Mutating a minibinder against a bacterial anti-sigma factor antagonist

This site on a bacterial anti-sigma factor antagonist posed a problem of mixed chemistry. Its largely helical surface set leucines, an isoleucine and a phenylalanine among serines and charged side chains, so a binder had to cover nonpolar groups without stranding their polar neighbors away from water. All structures and binding outcomes described here were computed, not measured.

Target sequence: MELNTNLENDVLIIEIIGHLDTVTAPVYEKKMLELMADNQLFAADCSQLDYVSSSGLRVLLMTLKTITNKGGKFILYGLQEPVLEVFKICRFDNLFSIVADKEAALQQIND

Starting minibinder, 79 residues: MNESEIEEVIDEVTEVTRRKLDAAKNGDGREEVYEEILEELFDILIRVLDIDDGLLEYVLEVLMDIAEELREIRRRAKQ

Here is the predicted structure of the unmutated complex.
């Protein structure tokens, strides 16, 4: 799992690559805690996120909760069809803001 | 966090798991039962979001397992 970051107009783009699972979730969590100290607006590029386990979902939900509690925004974009299907079955599209691409995510943050 | 609330959630998830196992044994109509269970688990998930990290992960594990089974059932039905 790789986690790349790029700041665009006060929005931190985080690119999540590979698997978010029991092994990698702690790595994600540690990095995100560091990033959340200095940033409140996040867009997660999920286009190369191939797999999310329950441990992965937990750290994503905790990211959402922490950012929202600070008055920020956390938006997911580019979810691949297999992952998106599971999210919809679980009704996680009622919890996360999920959009198609980066432009939609940046637009939603500015709304 | 009050131990009574944790026990209540565990009891609810245990009952949901029993219903899932019963539906799996019978086969017939299990998709509808899984859908009902997922709705119940989502409501439980919302309740535990602010309570306890371990309980949250437990509920997520059960929810994801059933969701993946339902996805597979639906995928095979399209073949």
């Amino acid at each position: 799992m790789e986690l790349n970051t790029n700041l665009e107009n006060d929005v931190l783009i985080i690119e999540i690559i590979g698997h978010l699972d029991t092994v990698t979730a702690p790595v994600y969590e540690k990095k995100m805690l560091e990033l959340m100290a200095d940033n409140q607006l996040f867009a997660a590029d999920c286009s190369q996120l191939d797999y999310v386990s329950s441990s992965g979902l937990r750290v994503l939900l905790m990211t959402l909760k922490t950012i929202t509690n600070k008055g920020g925004k956390f938006i997911l974009y580019g979810l691949q069809e297999p992952v998106l299907e599971v999210f919809k079955i679980c009704r996680f599209d009622n919890l996360f803001s999920i959009v198609a691409d980066k432009e939609a995510a940046l637009q939603q943050i500015n709304d | 966090m009050n131990e009574s609330e944790i026990e209540e959630v565990i009891d609810e998830v245990t009952e949901v798991t029993r219903r899932k196992l019963d539906a799996a044994k019978n086969g017939d109509g299990r998709e509808e039962v899984y859908e009902e269970i997922l709705e119940e688990l989502f409501d439980i998930l919302i309740r535990v979001l602010d309570i306890d990290d371990g309980l949250l992960e437990y509920v997520l594990e059960v929810l994801m397992d059933i969701a993946e089974e339902l996805r597979e059932i639906r995928r095979r039905a399209k073949q």

The binder met the target with its second and third helices. Each variant was built on and compared with the template, meaning the best design up to that point, and every mutation was in the binder.

The first variant, L56Q+A67W+R71H, altered helix 3, where L56 had rested on target R58, A67 on target I89, and R71 on target E85 and I89. Predicted binding was far weaker. No reliable complex emerged, so lost nonpolar packing at 56 and crowding by tryptophan at 67 were only possible explanations.

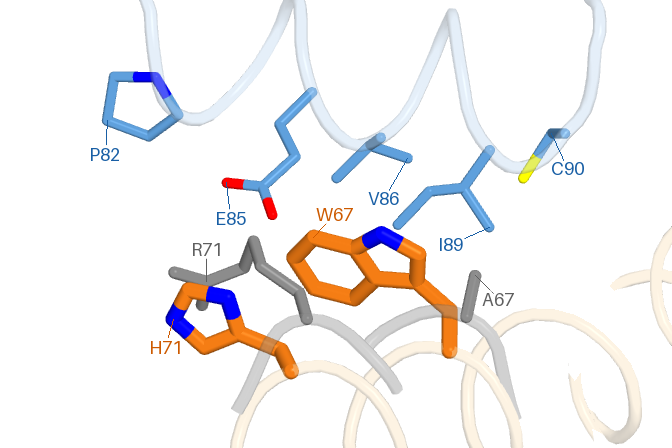
A67W and R71H near target E85 and I89, with old side chains in gray, new ones in orange and target residues in blue. Each close-up shows one of several predicted models, with close polar atoms joined by dashes; the text follows the consensus of the predictions, so the two can differ.

F42Y+A67V+R71Q revisited the two positions facing target I89 and changed F42, which lay against target R91 and L95. It came out ahead in the prediction and became the template. Y42 and V67 kept their predecessors' partners, while Q71 touched I89 and hydrogen-bonded to target E85. That bond or valine's modest extra bulk may have helped, though their effects could not be separated.

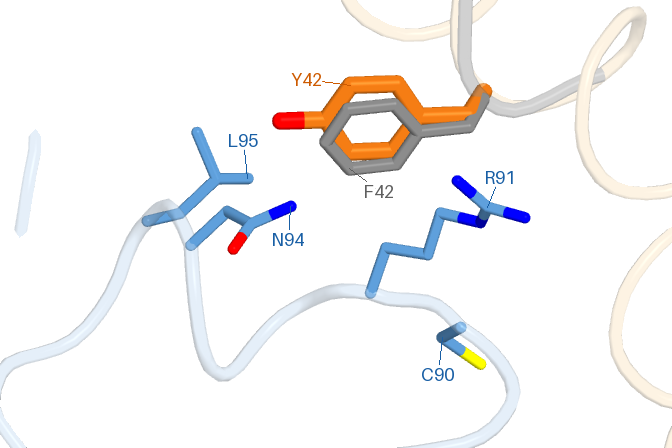
F42Y beside target R91, N94 and L95.

Y42E+L63Y replaced the tyrosine on target R91 and L95 and the leucine on target C90. The pair was computed to be strongly unfavorable. The binder could not be placed with confidence, perhaps because a charge and a bulky ring both fitted this largely nonpolar patch poorly.

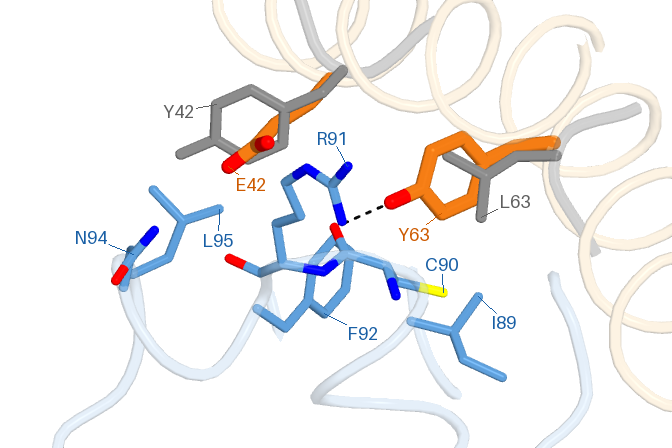
Y42E and L63Y near target C90, R91, F92 and L95.

Next came L49F+E57L+E61Y. L49 had touched target L61 and made a backbone hydrogen bond to target K65, E57 had paired with target R58, and E61 had grazed target S54. This was a poorer predicted binder. F49 added packing on K65, but L57 could not form the salt bridge, Y61 found no steady partner, and binder Q71 lost its bond to target E85. The polar losses probably outweighed the added packing.

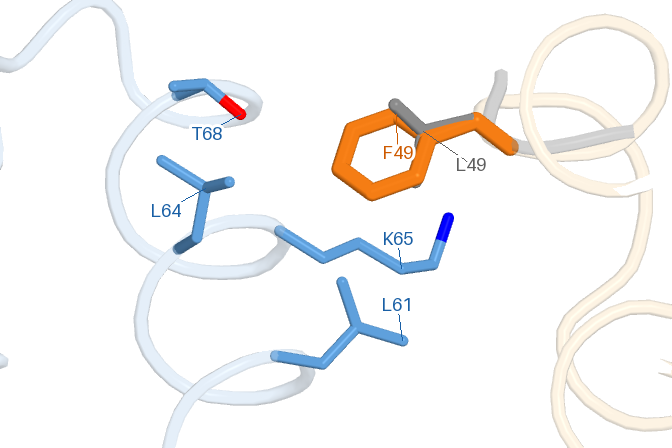
L49F near target L61 and K65, with the old binder superposed on the new pose.

In T14S+I46L+D53E, T14 had been outside the interface, I46 on target L95, and D53 in glancing contact with target R58 and M62. Predicted binding was essentially unchanged, and the template stayed. L46 still met L95, and E53 packed against M62 but approached the like charge of target E29, so small effects may have canceled.

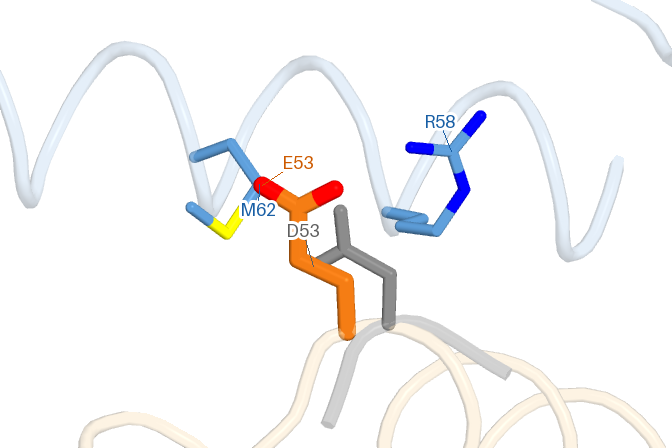
D53E beside target R58 and M62.

M1S+D50E changed the first residue, which had no steady target contact, and an aspartate salt-bridged to target K65. The variant was expected to be a stronger binder and was carried forward. E50 only brushed K65, binder D53 gained packing on target M62, and binder L49 left target L61. These contacts did not explain the gain, although glutamate generally suits a helix better than aspartate.

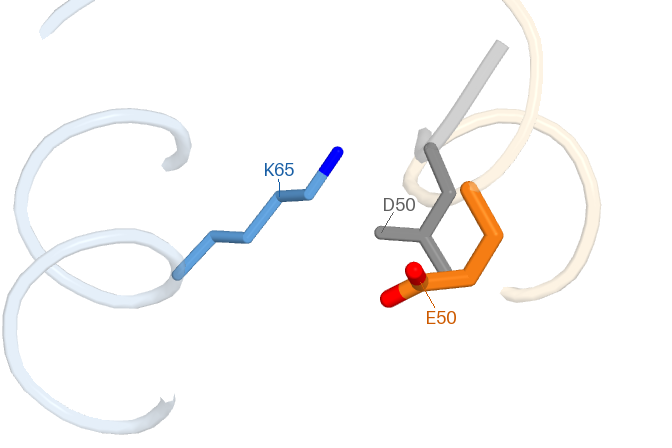
D50E beside target K65.

D53E+L63M+M64L changed three residues of helix 3: D53 on target M62, L63 on target C90, and M64 on target S54, L57 and V86. The set was computed to be favorable and became the template. E53 formed a salt bridge with target R58 despite nearby E29, M63 reached target F92 as well as C90, and L64 traded V86 for target S53. Binder E50 also paired with target K65. Since D53E had appeared in a neutral variant, repacking at 63 and 64 was a plausible, though unisolated, contributor.

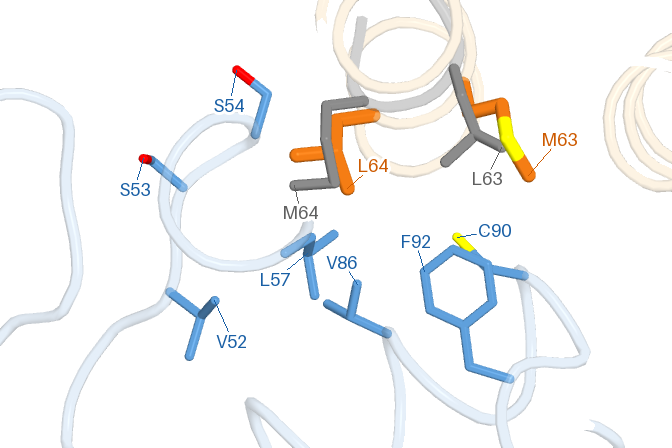
M64L and L63M among target S53, S54, L57, C90 and F92.

D28V+E36S+E39A removed three acids, of which only E39 had a steady partner, packing and pairing with target R91. The prediction hardly moved, and the template was kept. None of the new residues held a target contact, suggesting that this salt bridge was dispensable.

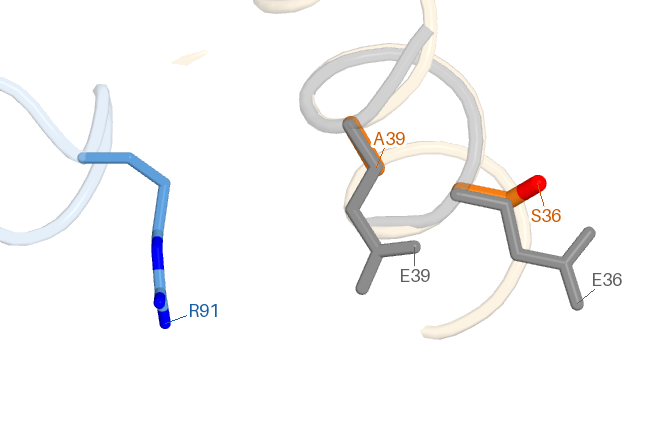
E39A and E36S near target R91.

E39A+I44L+L45V removed the same bridge, changed the noncontacting I44 and shortened L45, which lay on target F92. It came out level in the prediction and was not adopted. A39 grazed target R91, V45 still reached F92, and binder Y42 joined it there, possibly compensating for the smaller side chain.

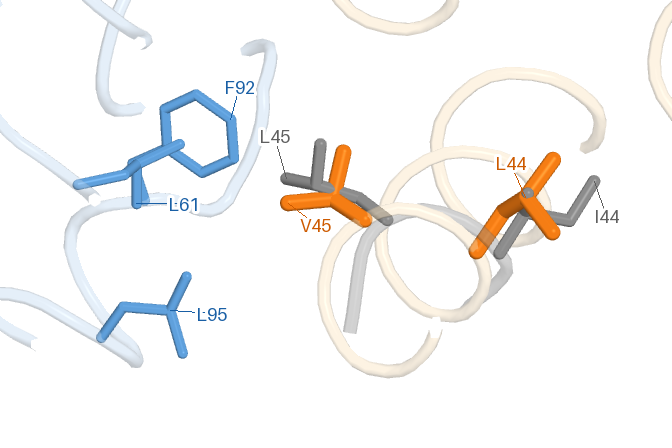
L45V and I44L near target L61, F92 and L95.

E39D+L45D+E53R shortened the acid on target R91, put a charge in place of the leucine on target F92, and reversed the charge facing target R58 and M62. Predicted binding stayed about the same, leaving the template in place. D39 kept its bridge, while D45 scarcely reached F92. R53 paired with target E29 but sat near R58, apparently exchanging one attraction and repulsion for another.

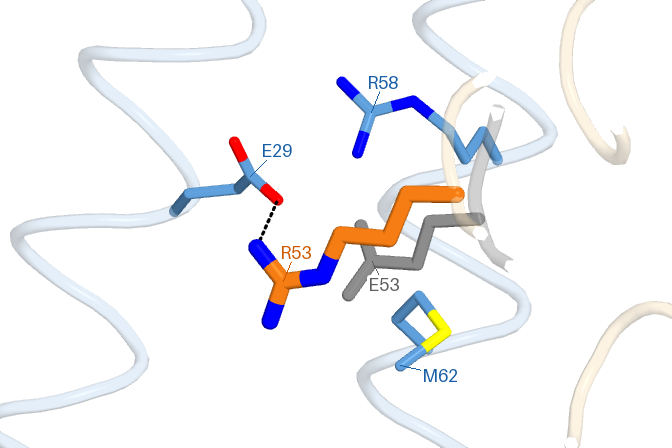
E53R among target E29, R58 and M62.

T14S+L45V+E61D combined a change outside the interface with shorter replacements for L45, on target F92, and E61, on target S54. It was computed to be neutral and was set aside. V45 retained F92 and D61 hydrogen-bonded to S54, so both shorter side chains seemed adequate.

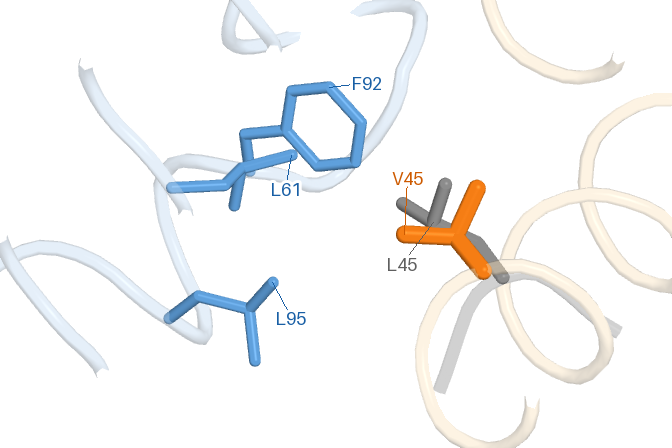
L45V facing target L61, F92 and L95.

In L56Y+E57H+Q71W, L56 had covered target R58 and M62, E57 had touched target S54 and bonded to S55 and R58, and Q71 had engaged target E85 and I89. The variant fell far behind in the prediction. It gave no trustworthy pose, and three rings may simply have been too much for a face that had used flexible side chains and polar bonds.

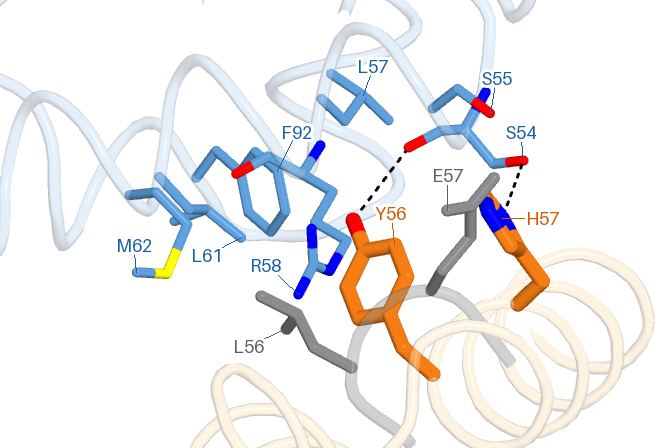
E57H and L56Y near target S54, S55, R58 and M62.

L45D+E53W+E57Y replaced the leucine on target F92 and both glutamates paired with target R58. It was expected to be a much weaker binder. D45 barely met F92, W53 lay on target M62 with a backbone hydrogen bond to R58, and Y57 touched only target S55. Because L45D had been tolerated before, suspicion fell on the large rings and the disrupted contacts around R58.

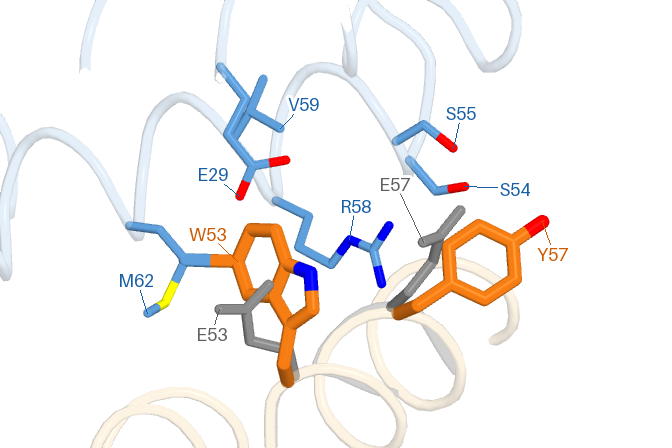
E53W and E57Y near target S55, R58 and M62.

L56W+E61L enlarged the leucine on target R58 and M62 and removed the acid on target S54. This was a far poorer predicted binder. W56 packed on target L61 and M62, the new leucine had no steady partner, and binder E57 lost target S54 and S55. The indole may have pushed helix 3 away from those serines, though E61L could have contributed.

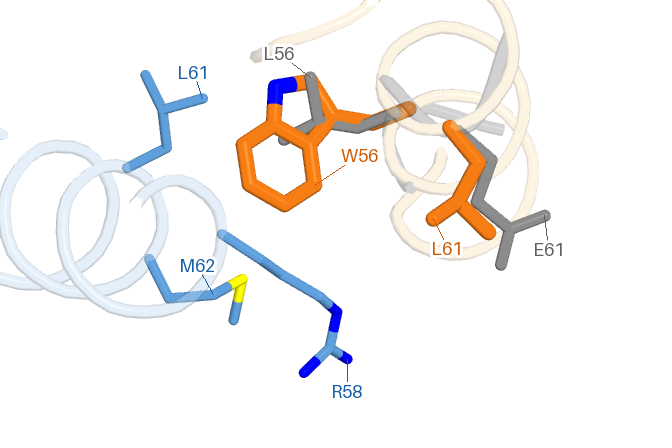
L56W and E61L with target R58, L61 and M62, the old binder superposed on the new pose.

E57R+V67D+L70I changed the glutamate bonded to target S55 and R58, the valine on target I89, and a leucine that skimmed I89. Predicted binding was much weaker. With no dependable complex to inspect, the likeliest causes were an arginine facing R58 and a carboxylate against the nonpolar I89.

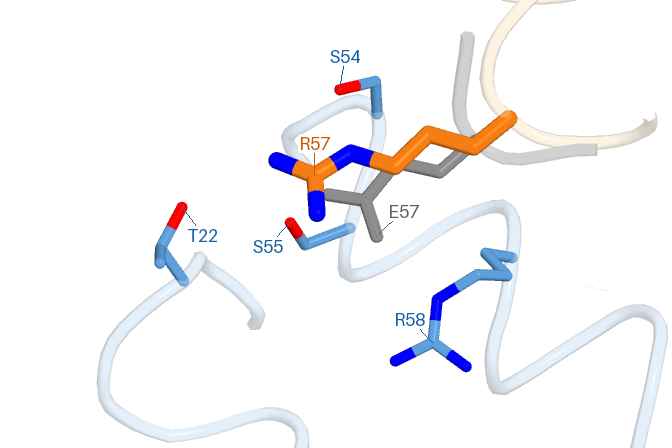
E57R near target S54, S55 and R58.

Of the residues changed in D22E+L45V+E69D, only L45 had a steady contact, with target F92. The computed outcome matched the template, which was retained. V45 and binder Y42 again shared F92, and the exchanged acids remained outside the interface, consistent with their conservative chemistry having little effect.

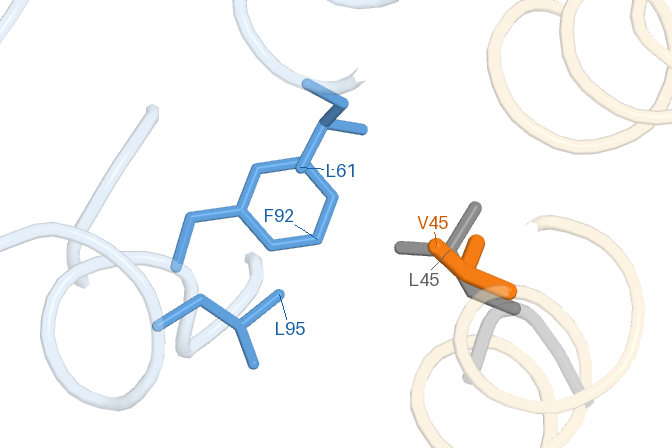
L45V beside target F92, with L61 and L95.

E53R+E57F replaced both salt-bridge partners of target R58, one of them also hydrogen-bonded to target S55. The variant was expected to bind about as well as the template and did not replace it. R53 paired with target E29 and made a backbone hydrogen bond to R58, while F57 covered target S54, S55 and R58. Binder L45 and L49 also gained packing on target L61. These contacts may have offset the lost bridges, so an acid at 57 was not indispensable.

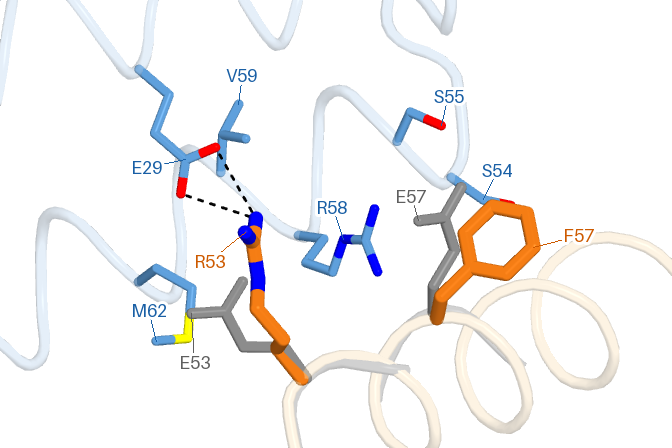
E57F and E53R near target E29, S54, S55 and R58.

E39A+D43P+L45V trimmed the residues on target R91 and F92 and put proline at a noncontacting position in helix 2. Predicted binding showed no clear change, and the template stood. A39 skimmed R91, V45 held F92, and binder L49 gained packing on target L61 and K65. Proline usually disturbs a helix, and the contacts did not explain its tolerance here.

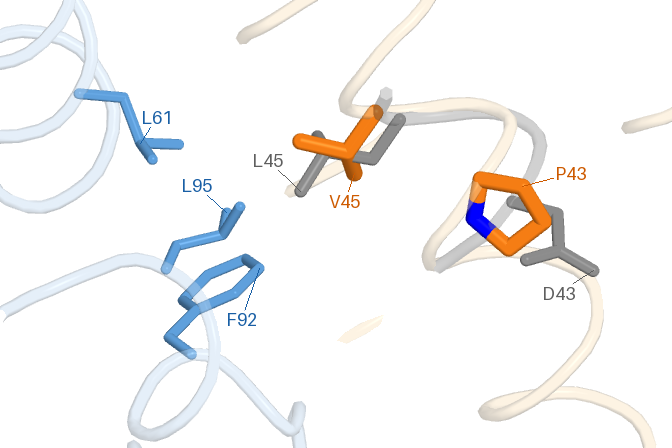
L45V and D43P near target L61, F92 and L95.

E39S+I46L changed the glutamate paired with target R91 and the isoleucine on target L95. It came out even in the prediction and was not kept. S39 hydrogen-bonded to R91 and L46 stayed on L95, apparently serving as well as the originals.

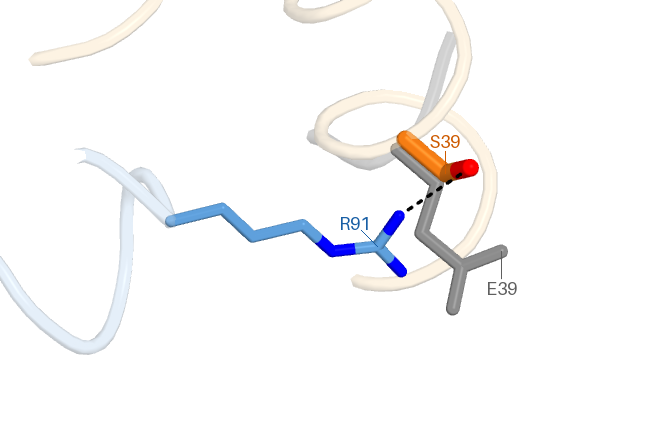
E39S beside target R91.

The best design overall was the template carrying M1S+F42Y+D50E+D53E+L63M+M64L+A67V+R71Q. It was a far better predicted binder than the start, with a confidently modeled interface.

Final sequence: SNESEIEEVIDEVTEVTRRKLDAAKNGDGREEVYEEILEELYDILIRVLEIDEGLLEYVLEVMLDIVEELQEIRRRAKQ

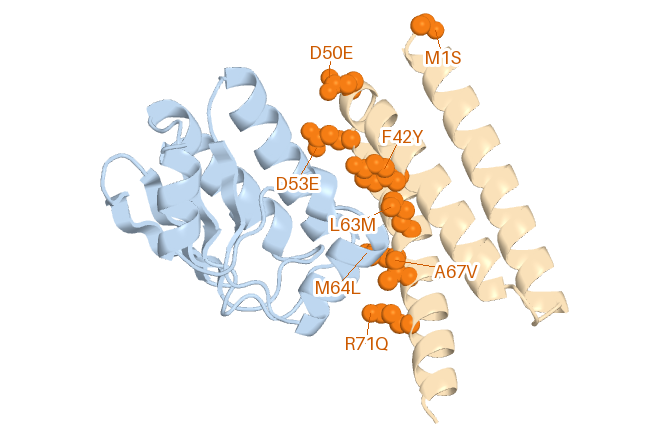
The final complex, with the target in pale blue, the binder in pale orange and side chains that differ from the start as orange spheres.

The predictions favored a nonpolar strip of moderately sized side chains along binder helix 3: L56 on target R58 and M62, M63 on target C90 and F92, L64 on target S53, S54 and L57, and V67 on target I89. Binder L60 sat centrally in that strip but was never varied. Helix 2 completed the cover with an aromatic at 42 and aliphatic residues at 45 and 46, against target R91, F92 and L95. Around these, the favored design matched polar partners, with binder E50 at target K65, E53 and E57 at target R58, and Q71 at target E85.

Binder positions 39 and 45 were permissive, and 53 accepted either charge. Position 57 was more selective: glutamate served, as did phenylalanine alongside R53, both spanning target S54, S55 and R58. Although the mutations always came in groups, the predictions argued against replacing L56 with glutamine or a large ring, against large aromatics at 63, 67 or 71, against hydrophobic replacements at 61, and against acids at 42 or 67.